The binder covered a mostly helical surface of a Rap1a immunity protein domain-containing protein from an unclassified Colwellia. On this surface, aromatic and aliphatic side chains lay among threonines and other polar residues, beside a short lysine-proline-lysine loop.

Target sequence: MKILIFLALLSAPFFSQATDTASDLLSDCQAVLDYTDLGQKPKMTPFTACVSYIQGVIDVSTLYSADEFKTPGTLRYCVPNESTNLQIIRVFMKYAKDNPHRLHAPRGAILVLSLQNSFPCKA

Starting minibinder, 74 residues: SEEAERLFEEAYEAVKKVKGDVSREEVEDAAREMWEDVESREEFLEHFANFLRVLEIDEKDVNFIIEEIRERRA

This is the structural model for those sequences.
Amino acid sequence: MKILIFLALLSAPFFSQATDTASDLLSDCQAVLDYTDLGQKPKMTPFTACVSYIQGVIDVSTLYSADEFKTPGTLRYCVPNESTNLQIIRVFMKYAKDNPHRLHAPRGAILVLSLQNSFPCKA
Amino acid sequence: SEEAERLFEEAYEAVKKVKGDVSREEVEDAAREMWEDVESREEFLEHFANFLRVLEIDEKDVNFIIEEIRERRA
């Protein structure tokens, strides 16, 4: 008896979703800027995807001041407490547009690089 | 619908308590567009919270607004 029926069930989509790229985040965050800068009505799926992701990264940054997490220096960025989601979105958007050769990379890596570039942690 | 339009009015009134200079048309139009693309009240509230974050409303006040809207319908 061949296990072809079970292999067919196991072969139903082994293609996991690709890791979202900086290009995907750039496209999502453009929906925010189209609203704020051009007065276009918001396309809420990309709008929310952008803002939710950015908010998550801002939330994680609060852990870098806590010694118990021992965050490696190469992963740190020092976003000011006064920074807004929109400011961070603008920082990312400029970096991504200035570095199109990095748009295929994972969105989180490029976002962190953009924040390290704009908000380095100084001694 | 009439129920949805009341939701949009309630959303505006909740935001106005926190950010008094907000435009009624801006908030209600955004809420109406969000409602067209959602299948549940919770999905709507997720979109609305992110809209408020772009309006530079701090996280404490965003949470207050969302709970105000949620409890009015509970």

All structures and effects on binding were computed rather than measured. In each round, a script made one swap in the reference, the best design up to that point. The first reference was the starting design, which could not be placed on the target with confidence.

## Round 1: G20->P

The swap G20->P, in a binder loop, left predicted affinity about the same. Proline restricts a backbone that glycine leaves flexible, but neither design had a reliable placement, and any stiffening brought no evident benefit.

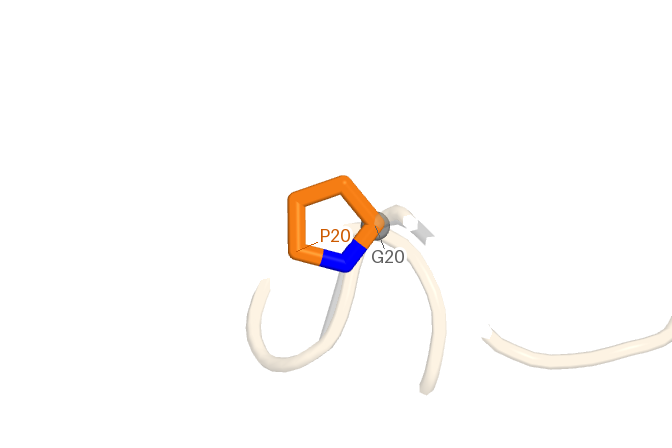
G20->P, with no target residue near enough to draw; close-ups show the old side chain in gray, the new one in orange and target residues in blue. Each close-up shows one of several predicted models, with close polar atoms joined by dashes; a bond that most other predictions lack is treated as absent in the text.

## Round 2: E56->I

With E56->I, in the loop after the binder's third helix, the design ranked level with the reference. Trading a negative charge for a branched hydrocarbon left the binding mode unresolved, and the swap was not kept.

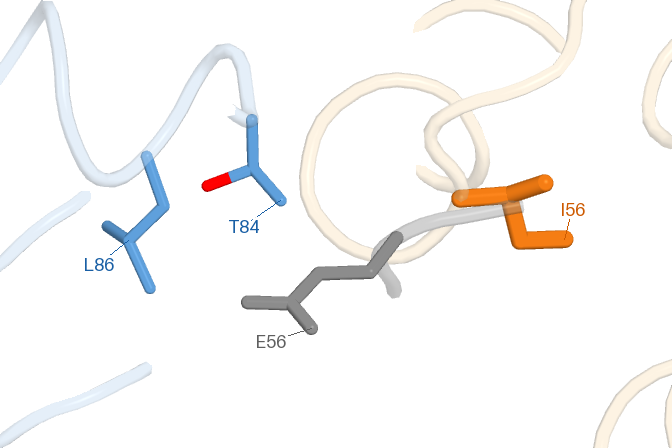
E56->I with target residues T84 and L86.

## Round 3: E33->Q

In the binder's second helix, E33->Q made no appreciable difference to the ranking. Glutamine preserves the size of glutamate without its charge, so neutralizing this position was apparently not enough to settle the binder on the target.

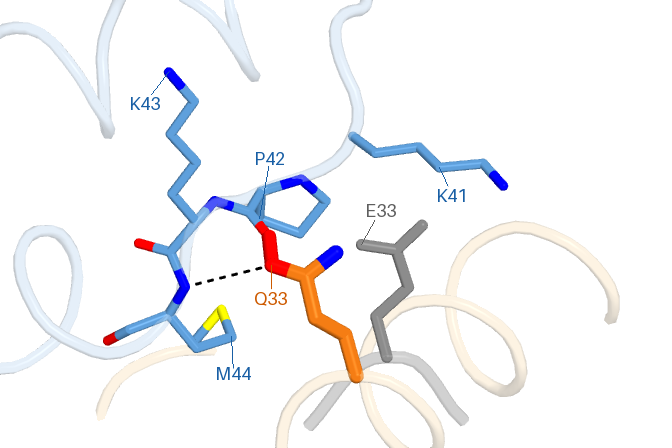
E33->Q beside target residues K41, P42, K43 and M44.

## Round 4: E33->K

Reversing the same charge with E33->K gave a poorer predicted binder. Repulsion from the target's loop lysines was conceivable, but neither complex was modelled well enough to establish it.

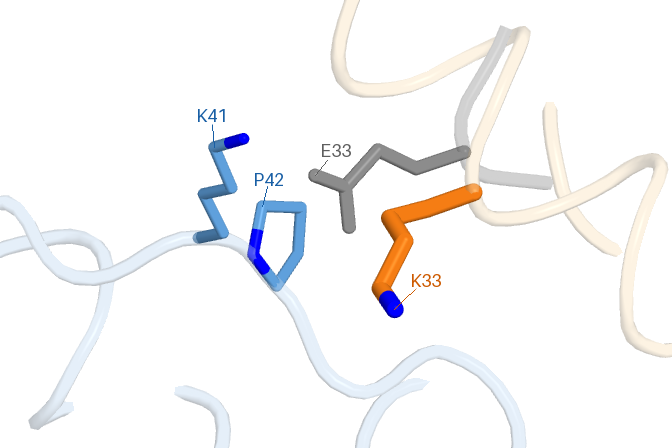
E33->K with target residues K41 and P42.

## Round 5: H47->Q

Predicted affinity was lower after H47->Q, in the binder's third helix. The histidine ring may have offered something that a flexible amide could not, although there were no dependable contacts to compare.

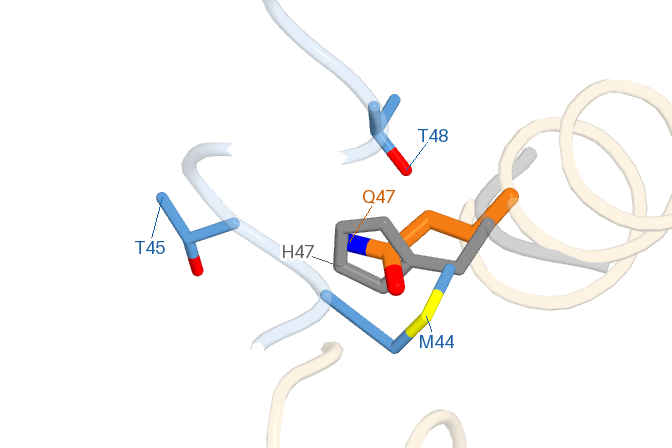
H47->Q near target residues M44, T45 and T48.

## Round 6: L55->M

L55->M, at the end of the binder's third helix, produced a comparable predicted binder. One hydrophobic side chain replaced another, and the position on the target remained uncertain.

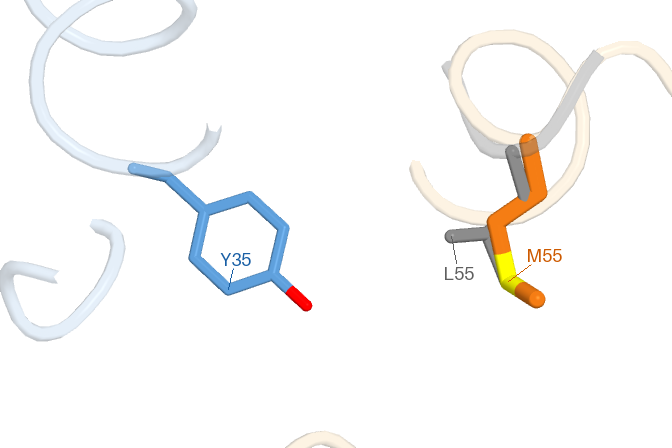
L55->M with target residue Y35.

## Round 7: F51->L

The design carrying F51->L, also in the third helix, ranked about where the reference did. Exchanging the aromatic ring for a smaller aliphatic group had no clear cost, but with neither design reliably docked, this said little about the ring's role in a formed interface.

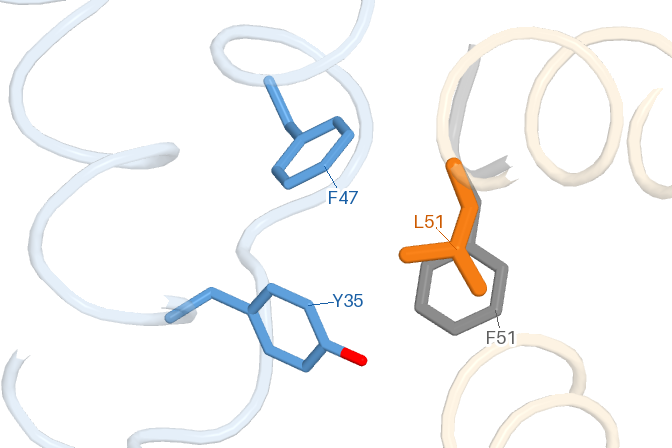
F51->L alongside target residues Y35 and F47.

## Round 8: E56->Q

The binder loop swap E56->Q ranked lower, and no trustworthy contacts were available to explain why. Loss of charge alone seemed an insufficient reason, since isoleucine had been tolerated here. The starting design remained the reference.

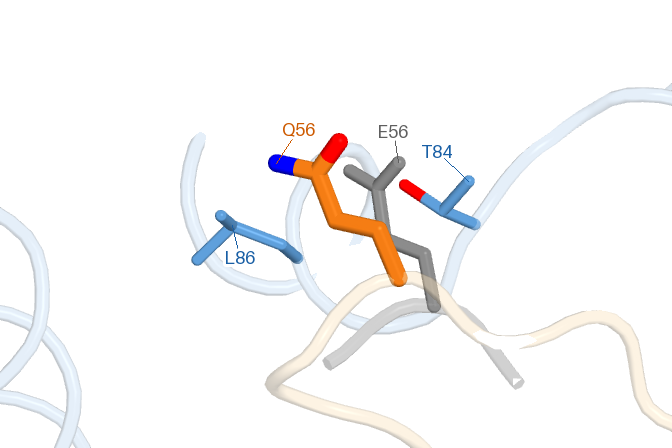
E56->Q with target residues T84 and L86.

## Round 9: A30->M

A30->M, in the second helix, gave a better predicted binder. Whereas the alanine design had lacked a clear placement, binder M30 now rested against target Y35 and P42. Its long, flexible, nonpolar side chain probably reached ring surfaces that a methyl group could not. This design became the reference.

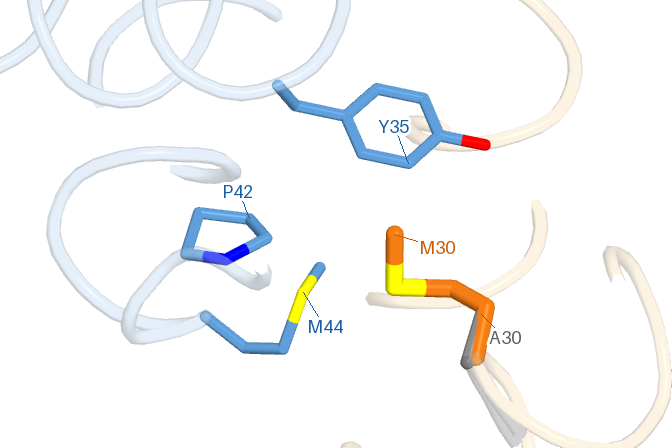
A30->M with target residues Y35, P42 and M44.

## Round 10: N50->V

Introducing N50->V into the third helix lowered predicted affinity. Binder N50 had lain against target T48 and V51 and formed a hydrogen bond with target S52. The valine side chain cannot make that bond, which may explain why the variant no longer docked convincingly.

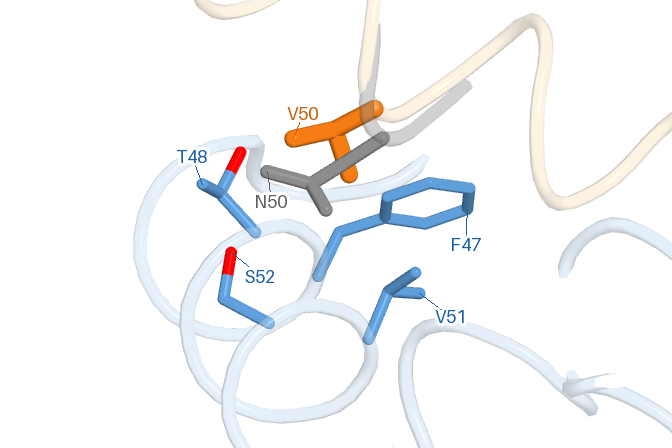
N50->V among target residues F47, T48, V51 and S52.

## Round 11: D37->E

With D37->E in the second helix, the design ranked higher. Binder D37 had made no consistent contact, whereas E37 leaned on target M44 and hydrogen-bonded to the backbone of M44 and T45, as well as to the T45 side chain. The extra methylene probably brought the carboxylate within reach of these partners. Binder M30 also gained contact with target M44, and the new reference carried A30->M/D37->E.

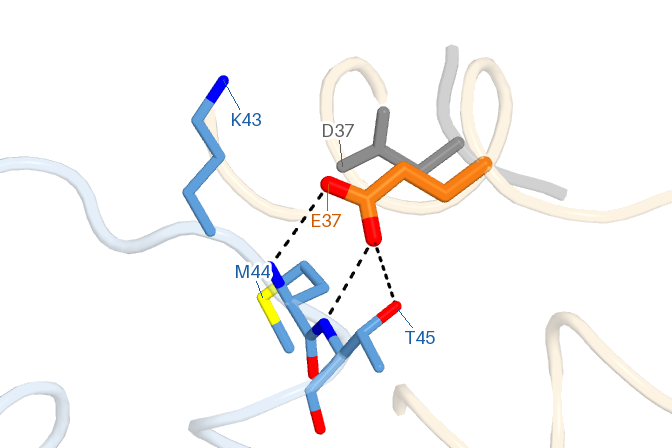
D37->E beside target residues K43, M44 and T45.

## Round 12: E37->W

At the same binder position, E37->W yielded a far poorer predicted binder. The glutamate's hydrogen bonds to target M44 and T45 gave way to an ill-defined complex. A bulky indole cannot accept hydrogen bonds as a carboxylate does, and it may also have crowded the site.

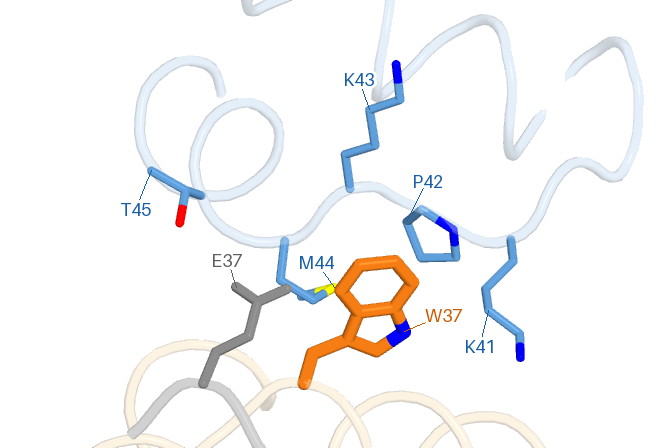
E37->W with the target stretch from K41 to T45.

## Round 13: E37->Y

E37->Y ranked lower than the reference, and the binder's placement again became uncertain. Tyrosine can form hydrogen bonds, but its single hydroxyl on a rigid ring presumably could not reproduce those made with target M44 and T45. Binder E37 was retained.

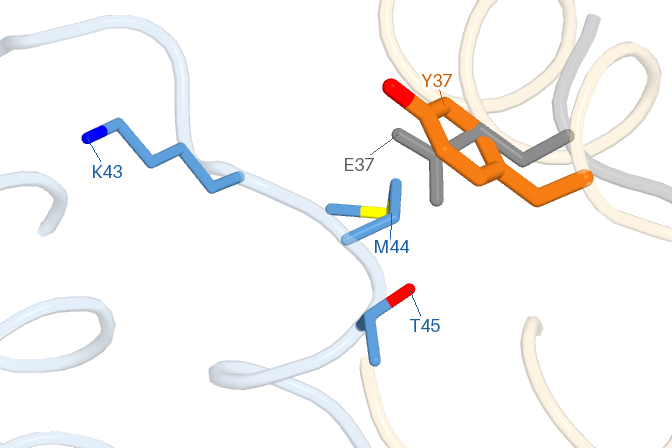
E37->Y with target residues K43, M44 and T45.

## Round 14: M30->D

After M30->D in the second helix, predicted affinity was far lower. Binder M30 had touched target Y35, P42 and M44, while the aspartate variant had no reliable fit. A short, charged side chain was probably ill suited to this nonpolar patch, consistent with the earlier advantage of methionine over alanine.

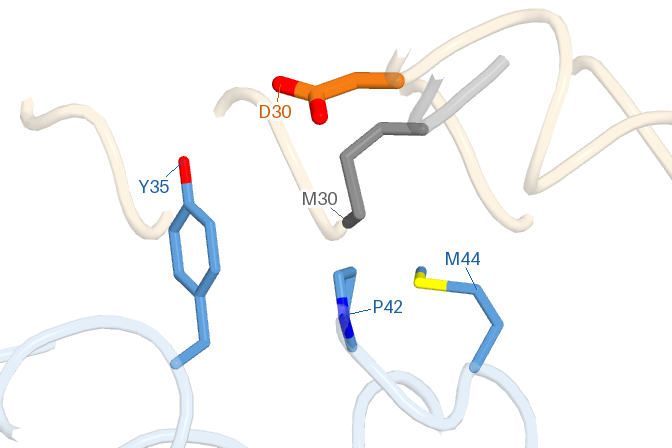
M30->D near target residues Y35, P42 and M44.

## Round 15: E26->F

E26->F, a turn earlier in the same helix, ranked far lower. Binder E26 had both lain against target Y35 and hydrogen-bonded to it, and with phenylalanine the complex became uncertain. The tyrosine hydroxyl apparently favored a polar partner, for which another aromatic ring was no substitute.

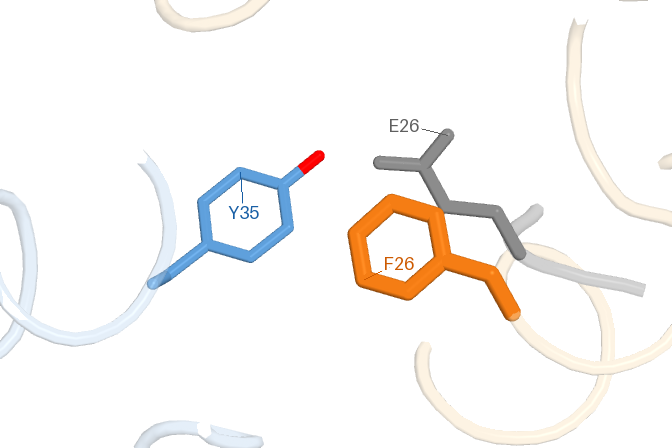
E26->F with target residue Y35.

## Round 16: E33->Y

The second-helix swap E33->Y made a far better predicted binder. Binder E33 had had no steady partner, but Y33 lay across target K41, P42 and M44 and hydrogen-bonded to the P42 backbone. A broad ring tipped with a hydroxyl probably suited both the hydrocarbon surfaces and the backbone of this loop. Glutamine and lysine lacked that combination, although they had been tried in the starting design.

The surrounding contacts also shifted. Binder M30 exchanged target P42 and M44 for K41, and binder E26 lost its packing against target Y35 while keeping the hydrogen bond. Binder N50 added a hydrogen bond to the backbone of target S52, and binder E59 met target Q55. This design became the reference.

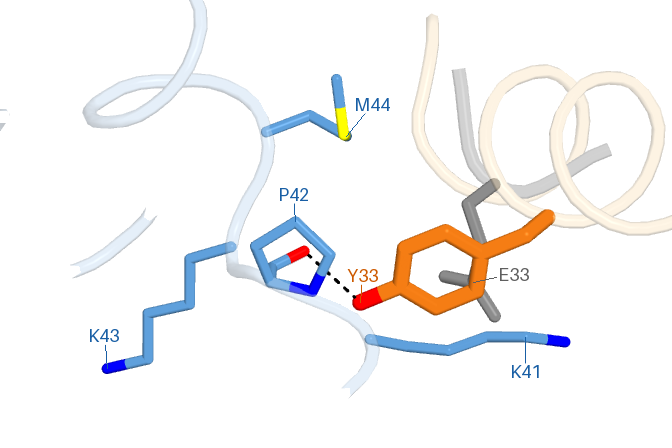
E33->Y beside target residues K41, P42, K43 and M44.

## Round 17: E56->L

With E56->L in the binder loop, predicted affinity was much lower. Binder E56 had rested on target T84, whereas leucine found no lasting contact. Binder I57 met T84 instead, the backbone of binder R53 hydrogen-bonded to target N85, and binder M30 moved from target K41 back to P42. Meanwhile, binder Y33 lost target M44, and binder N50 lost its bond to the target S52 backbone. The cost may therefore have come from a shift across the interface, which could explain why the similar isoleucine had been neutral before any clear interface existed.

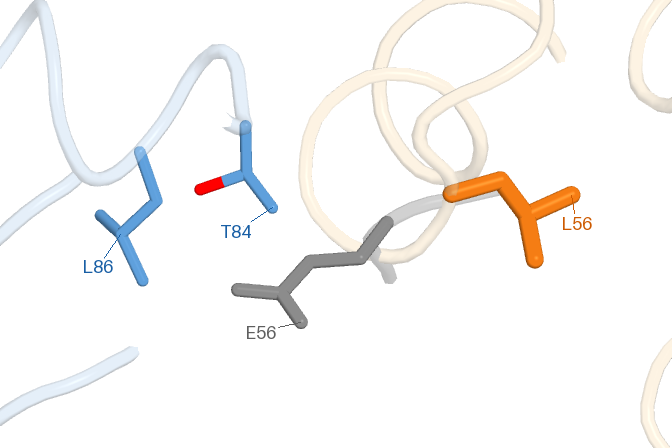
E56->L with target residues T84 and L86.

## The resulting interface

The best design was that of round 16, which carried A30->M/E33->Y/D37->E. It ranked far higher than the start and had a confidently predicted interface.

Final sequence: SEEAERLFEEAYEAVKKVKGDVSREEVEDMARYMWEEVESREEFLEHFANFLRVLEIDEKDVNFIIEEIRERRA

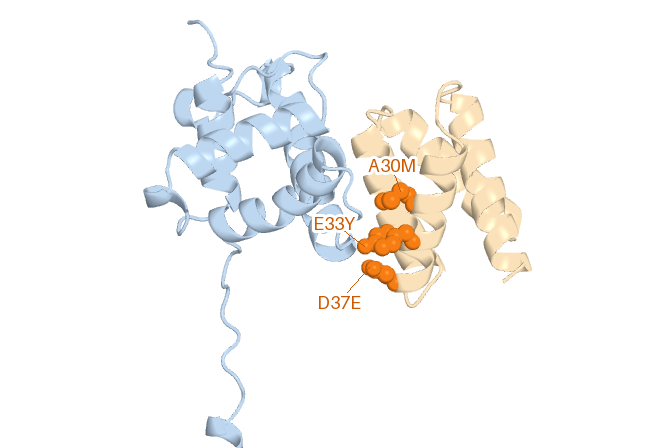
The whole final complex, with the target in pale blue, the binder in pale orange and the side chains that differ from the start as orange spheres.

On the binder's second helix, the predictions favored a hydrogen-bonding glutamate at 26 and a long nonpolar side chain at 30, both against target Y35, together with tyrosine at 33 over target K41, P42 and M44. Binder M34 added contact with M44. Glutamate was preferred at 37, although it was not among the steady contacts of the final model.

On the third helix, the predictions favored asparagine at 50, hydrogen-bonded to target S52. Histidine at 47, preferred to glutamine in the starting design, ultimately met target M44 and T48. Binder F51 and V54 supplied hydrophobic contact, the former with target Y35 and the latter with V32, F47 and V51, but a need for the F51 ring was not shown. Binder V54 was never varied, nor were the contacting E46, R53 and E59. In the loop, glutamate at 56 against target T84 was never bettered.

The choices to avoid, by these predictions, were phenylalanine at 26, aspartate at 30, lysine at 33, large aromatics at 37, glutamine at 47, valine at 50, and leucine or glutamine at 56. Overall, the models favored larger packing side chains at 30 and 33, with polar partners preserved wherever the target offered hydrogen bonds.